# Side-chain variants of a minibinder against a phage head closure protein

The target was a phage head closure protein from Devosiaceae, possibly one domain of it: MSGDKVPPIGTLTDRVQLKRRESLGDGGGGHRRIYVPLNSVWARVRSLAGRQGTNADGQAVAVSHSVVMRFRSDISAGDRIVYRGRNLDVVSAADLNGRRAYLSCACSETSFTG

The starting design, and first lead, was a 90-residue minibinder: SNYPFDPEDFNAEEGENKKTGKTRLLIVGRAKDGEAYAIMQEGDAVSGKYDLLGVLKITIDKNGKITFRKLDPNDPKIRELADAALAFAQ

The site lay mainly on target strands, where nonpolar Leu24, Ile34, Val36, Pro37 and Leu38 sat among Gln17, Arg20, Glu22 and Arg32, beside a glycine-rich loop carrying Asp26. All structures and binding outcomes described here were computed, not measured.

## 1. F68R

Binder Phe68, on strand 5, rested against target Glu22, Leu24 and Ile34. F68R was predicted to impair binding. No reliable complex emerged, plausibly because a charged group suits this largely nonpolar patch less than an aromatic ring does.

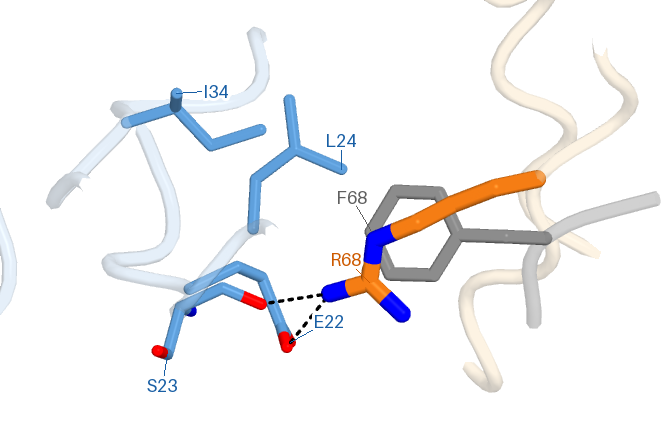
F68R, with the old side chain gray, the new one orange and target Glu22, Ser23, Leu24 and Ile34 blue. Only one of the repeated predictions is pictured each time, with dashes for its possible hydrogen bonds; the discussion ignores those that don't recur across predictions.

## 2. V28Y

Binder Val28, on strand 2, touched target Ile34. With V28Y in place, the target was modelled as less well engaged than by the current lead. The binder's placement was uncertain, and tyrosine may be too large for the space valine filled.

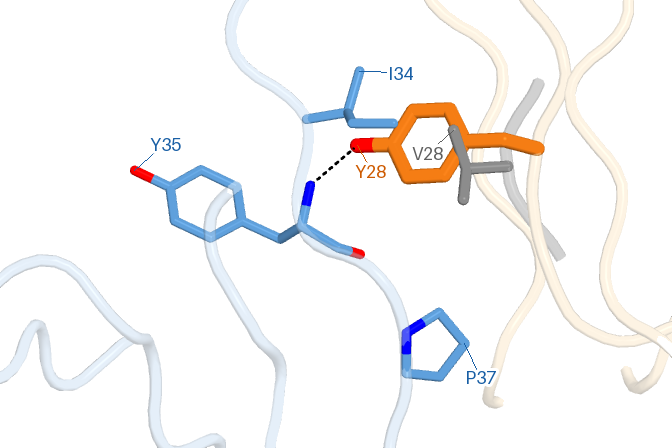
V28Y beside target Ile34, Tyr35 and Pro37.

## 3. E13Y and F68R

Binder Glu13, on strand 1, formed a salt bridge with target Arg32, while Phe68 covered target Glu22, Leu24 and Ile34. Together, E13Y and F68R were expected to weaken binding. No dependable arrangement was found. F68R had been unfavorable alone, so the tyrosine's effect remained unknown.

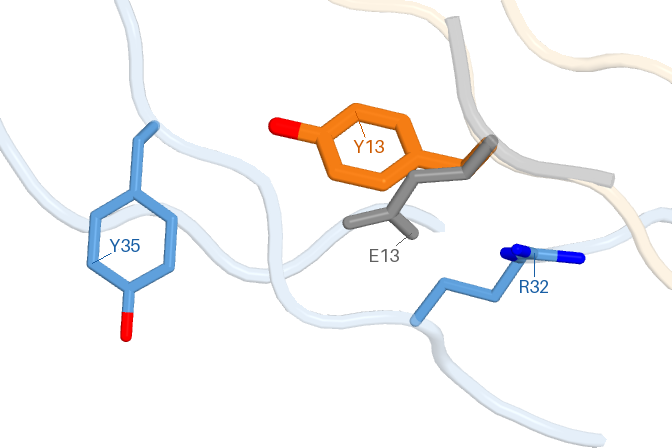
E13Y laid onto the earlier design's pose, with target Arg32 and Tyr35.

## 4. L26T

Binder Leu26, on strand 2, lay against target Arg32. For L26T, the predicted outcome was a gain of affinity, and this variant became the current lead. Threonine kept the contact and added a hydrogen bond, suggesting that a small hydroxyl-bearing side chain suits the arginine better than a hydrocarbon. Binder Arg24 also settled against target Arg32, despite their like charges.

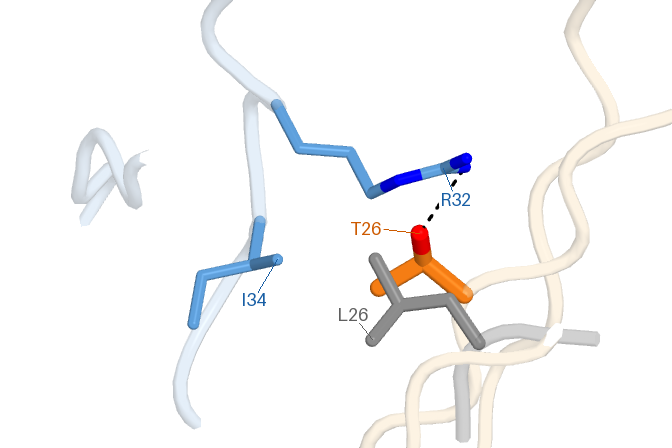
L26T beside target Arg32 and Ile34.

## 5. A38M and I66E

Binder Ala38, on strand 3, grazed target Leu24 and Ile34, and Ile66, on strand 5, contacted target Arg20, Glu22 and Val36. Carrying A38M and I66E, the binder formed a weaker predicted interaction than the current lead. It docked differently, with Met38 on target Val36 and Pro37, and Glu66 pairing with target Arg32 and touching Ile34. Either added bulk or added charge could have caused the shift.

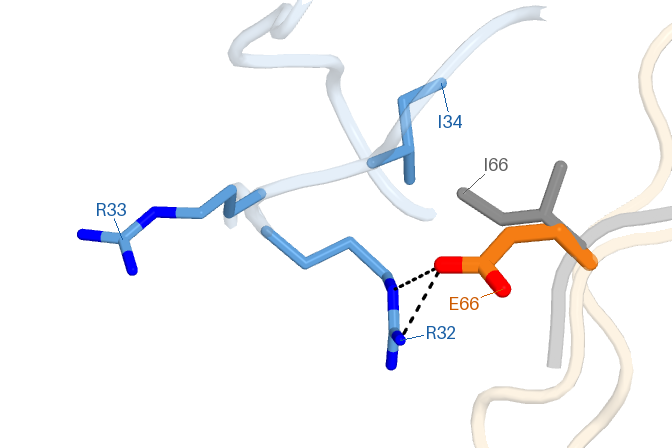
I66E with target Arg32, Arg33 and Ile34, the old binder laid onto the new pose.

## 6. D9N

Binder Asp9, in a loop, leaned on target Pro37. D9N did not appreciably move predicted binding and was not kept. Asparagine made the same contact, so the negative charge appeared dispensable.

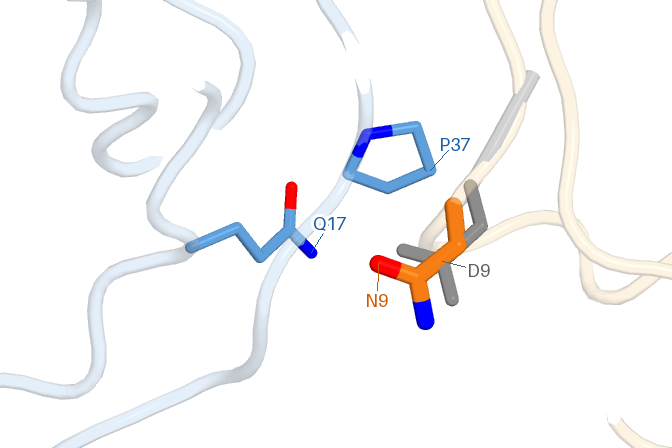
D9N beside target Gln17 and Pro37.

## 7. E13G

In the current lead, binder Glu13 formed its salt bridge with target Arg80. With E13G in place, modelled engagement was poorer. Glycine only brushed target Arg33. Losing the charge pair, or loosening the strand with glycine, could account for the decline.

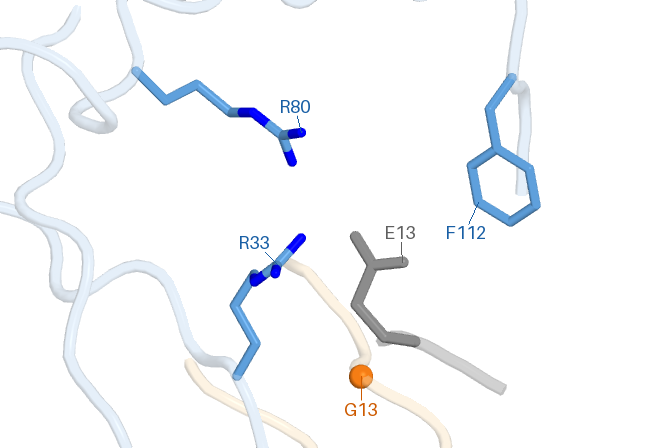
E13G with target Arg33, Arg80 and Phe112.

## 8. R24M and F68D

Binder Arg24, on strand 2, formed a salt bridge with target Asp26 and touched Arg32, while binder Phe68 spanned target Glu22, Leu24, Ile34 and Val36. R24M with F68D was expected to weaken binding greatly. The variant could not be placed with confidence. An aspartate facing nonpolar residues and a glutamate was a likely liability, but the lost salt bridge may also have mattered.

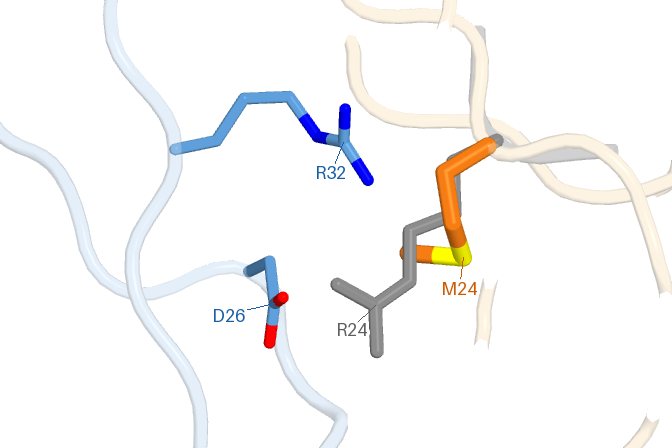
R24M beside target Asp26 and Arg32.

## 9. E8T and V28W

Binder Glu8, in a loop, made marginal contact with target Gln17 and Ser40, and Val28 met target Ile34. For E8T with V28W, the prediction was a large loss of affinity. No reliable complex resulted. Crowding by tryptophan would agree with the V28Y result, although the two edits were not separated.

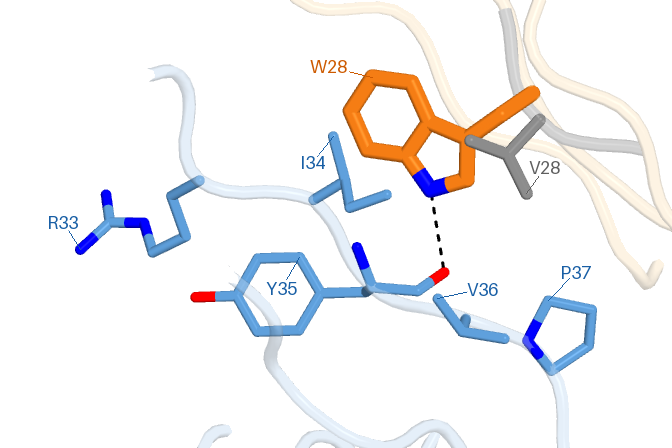
V28W beside the target stretch from Arg33 to Pro37.

## 10. A36L

Binder Ala36, on strand 3, had no consistent contact with the target. Carrying A36L, the binder formed a far stronger predicted interaction, and this variant became the current lead. Leucine reached target Pro37, probably extending the nonpolar interface across a gap that alanine left open. Binder Arg24 and Leu25 also gained hydrogen bonds, to the backbone of target His31 and to target Arg32, respectively.

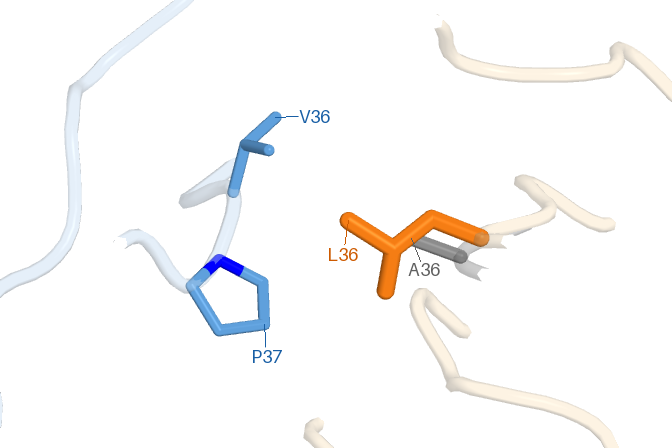
A36L beside target Val36 and Pro37.

## 11. E8R

Binder Glu8 now hydrogen-bonded through its backbone to target Gln17. E8R left predicted binding about where it was and was not adopted. The bond persisted, which may explain why reversing the side chain's charge mattered so little.

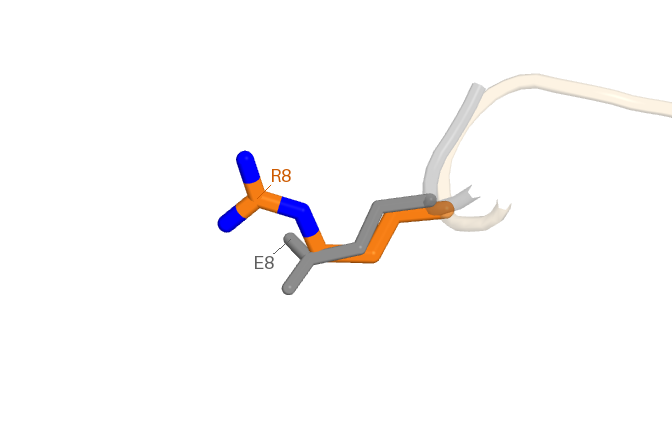
E8R, with no target residue near enough to be drawn.

## 12. R30A

Binder Arg30, on strand 2, only skimmed target Pro37 in the current lead. With R30A in place, the target was modelled as much less well engaged. Alanine had no lasting target contact, but so small a change in contacts did not explain the size of the loss.

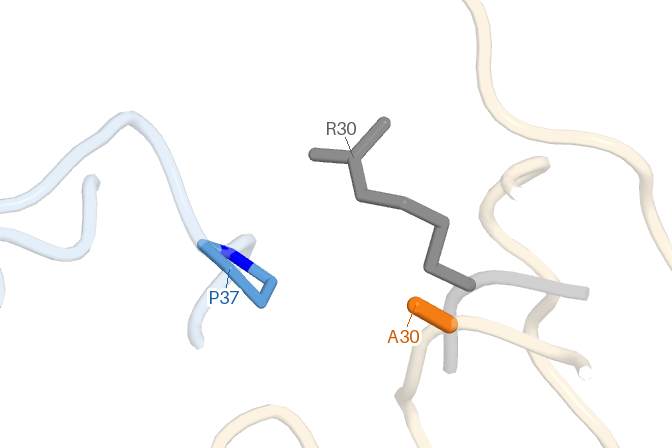
R30A with target Pro37.

## 13. I66Y

Binder Ile66 sat against target Arg20, Glu22 and Val36. I66Y was expected to weaken binding sharply. Tyrosine retained those partners, reached target Leu38 and hydrogen-bonded to the backbone of target Pro37. However, binder Ile60 lost contact with target Val36, and binder Met40 with target Leu24, suggesting that the ring disturbed packing elsewhere.

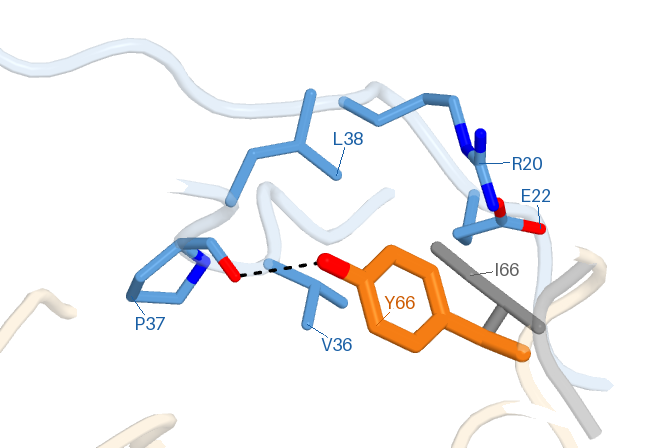
I66Y among target Arg20, Glu22, Val36, Pro37 and Leu38.

## 14. E13A

Binder Glu13 touched target Tyr35 and paired with target Arg80. The predicted outcome of E13A was a loss of affinity. Alanine lay against target Arg32 and Ile34 instead, and binder Arg24 lost its bond to target His31. Since glycine had also been unfavorable, glutamate's reach or charge probably contributed.

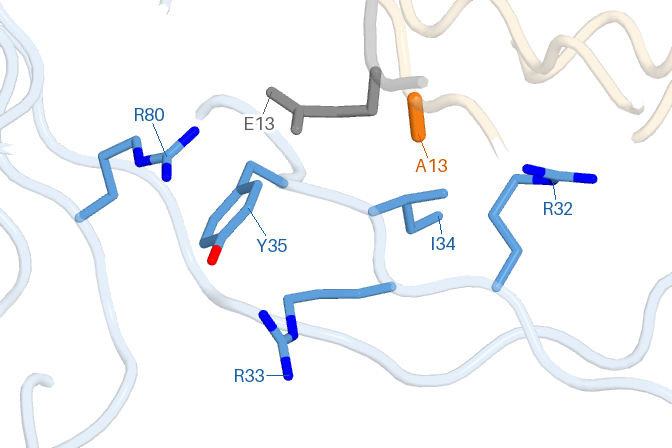
E13A with target Arg32, Arg33, Ile34, Tyr35 and Arg80.

## 15. K65L

Binder Lys65, on strand 5, made glancing contact with target Arg20. Carrying K65L, the binder roughly matched the current lead in predicted strength, and the edit was dropped. Leucine found no steady partner, consistent with a peripheral position.

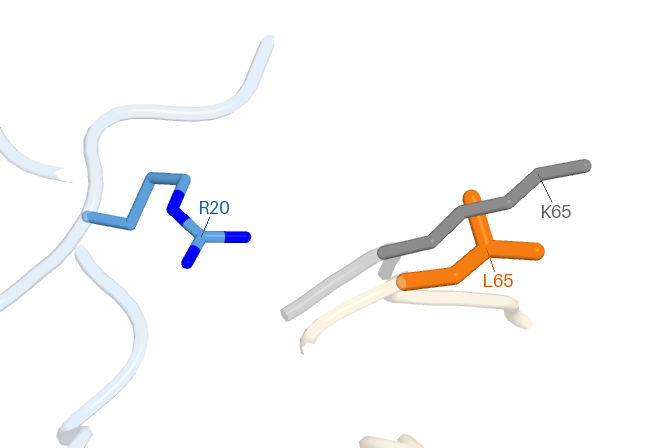
K65L with target Arg20.

## 16. N11Q and T26L

Binder Asn11, on strand 1, hydrogen-bonded to the backbone of target Tyr35, and Thr26 bonded to target Arg32 while touching Ile34. N11Q with T26L was predicted to impair binding. Both bonds disappeared: Gln11 scarcely reached target Tyr35, and Leu26 simply rested on target Arg32 and Ile34. This agreed with the earlier preference for threonine, though N11Q may have contributed.

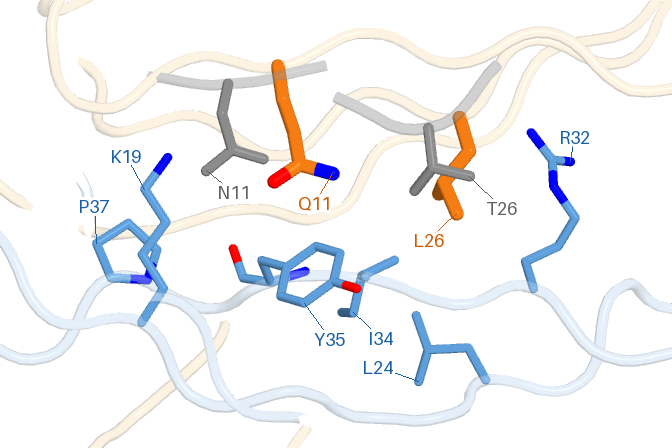
T26L and N11Q with target residues including Arg32, Ile34 and Tyr35.

## 17. E14Q and G54Q

Neither binder Glu14, on strand 1, nor Gly54, on strand 4, contacted the target consistently. With E14Q and G54Q in place, modelled engagement improved, and both edits passed into the current lead. Gln14 still had no steady partner, whereas Gln54 hydrogen-bonded to the backbone of target Gly25 and lay along target Asp26 and Gly27. These contacts offered a plausible reason, but neither edit was tested alone. Binder Glu13 lost its salt bridge to target Arg80, so that pairing appeared not to be essential.

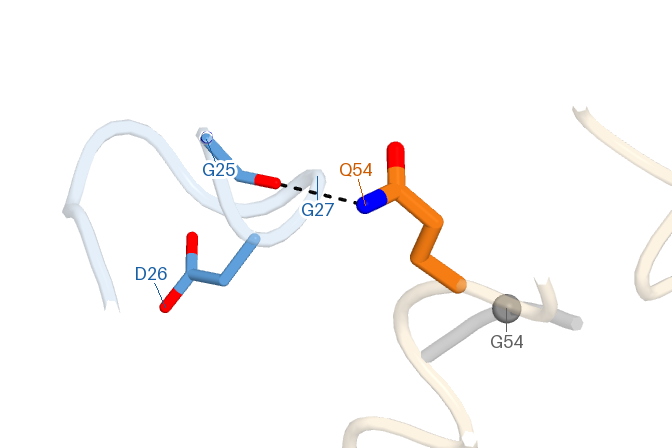
G54Q beside target Gly25, Asp26 and Gly27.

## 18. Q54N

Binder Gln54 engaged target Gly25, Asp26 and Gly27. Q54N was expected to leave binding essentially unchanged, and glutamine was retained. The shorter amide no longer reached target Gly27 but kept the backbone hydrogen bond and the contact with target Asp26, which apparently sufficed.

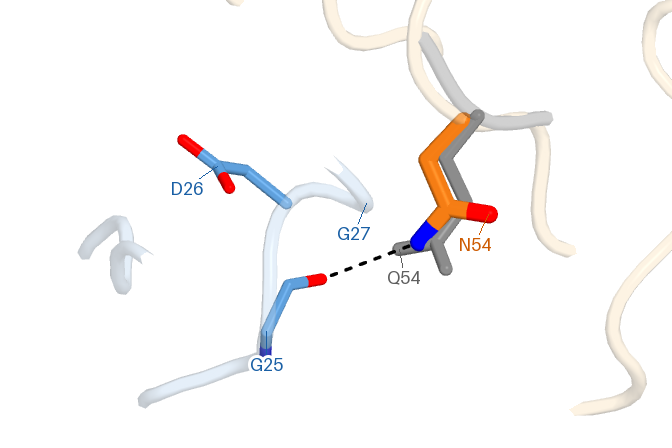
Q54N beside target Gly25, Asp26 and Gly27.

## The best design and what the predictions favor

The best design carried E14Q, L26T, A36L and G54Q, and was predicted to bind far better than the start, with a confidently modelled interface.

Its sequence was: SNYPFDPEDFNAEQGENKKTGKTRLTIVGRAKDGELYAIMQEGDAVSGKYDLLQVLKITIDKNGKITFRKLDPNDPKIRELADAALAFAQ

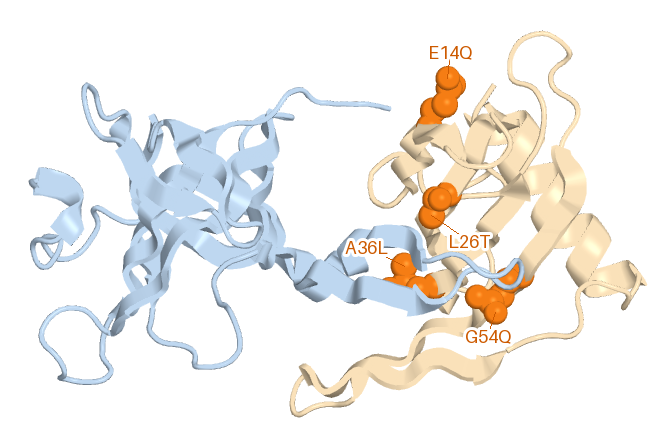
The final complex, with the target pale blue, the binder pale orange and side chains that differ from the start as orange spheres.

The predictions favor a closely fitted nonpolar surface over the target's strands. In the best design, binder Phe68 covered target Leu24, Ile34 and Val36, binder Val28 met target Ile34, and binder Ile66 met target Val36, alongside the unvaried Ile58 and Ile60. Leucine at binder position 36, reaching target Pro37, gave the largest predicted gain.

Around that core, they favor hydrogen-bonding side chains: threonine at binder position 26 for target Arg32, and probably glutamine or asparagine at 54 for the backbone of target Gly25. They also favor keeping binder Glu13 and Arg30, although contacts did not fully explain either preference. Binder positions 8, 9 and 65 tolerated the single edits tried.

The predictions disfavor large aromatics at binder positions 28 and 66, charge in place of Phe68, and truncation at 13 or 30. As I66Y illustrated, a side chain can add contacts of its own and still lower predicted affinity.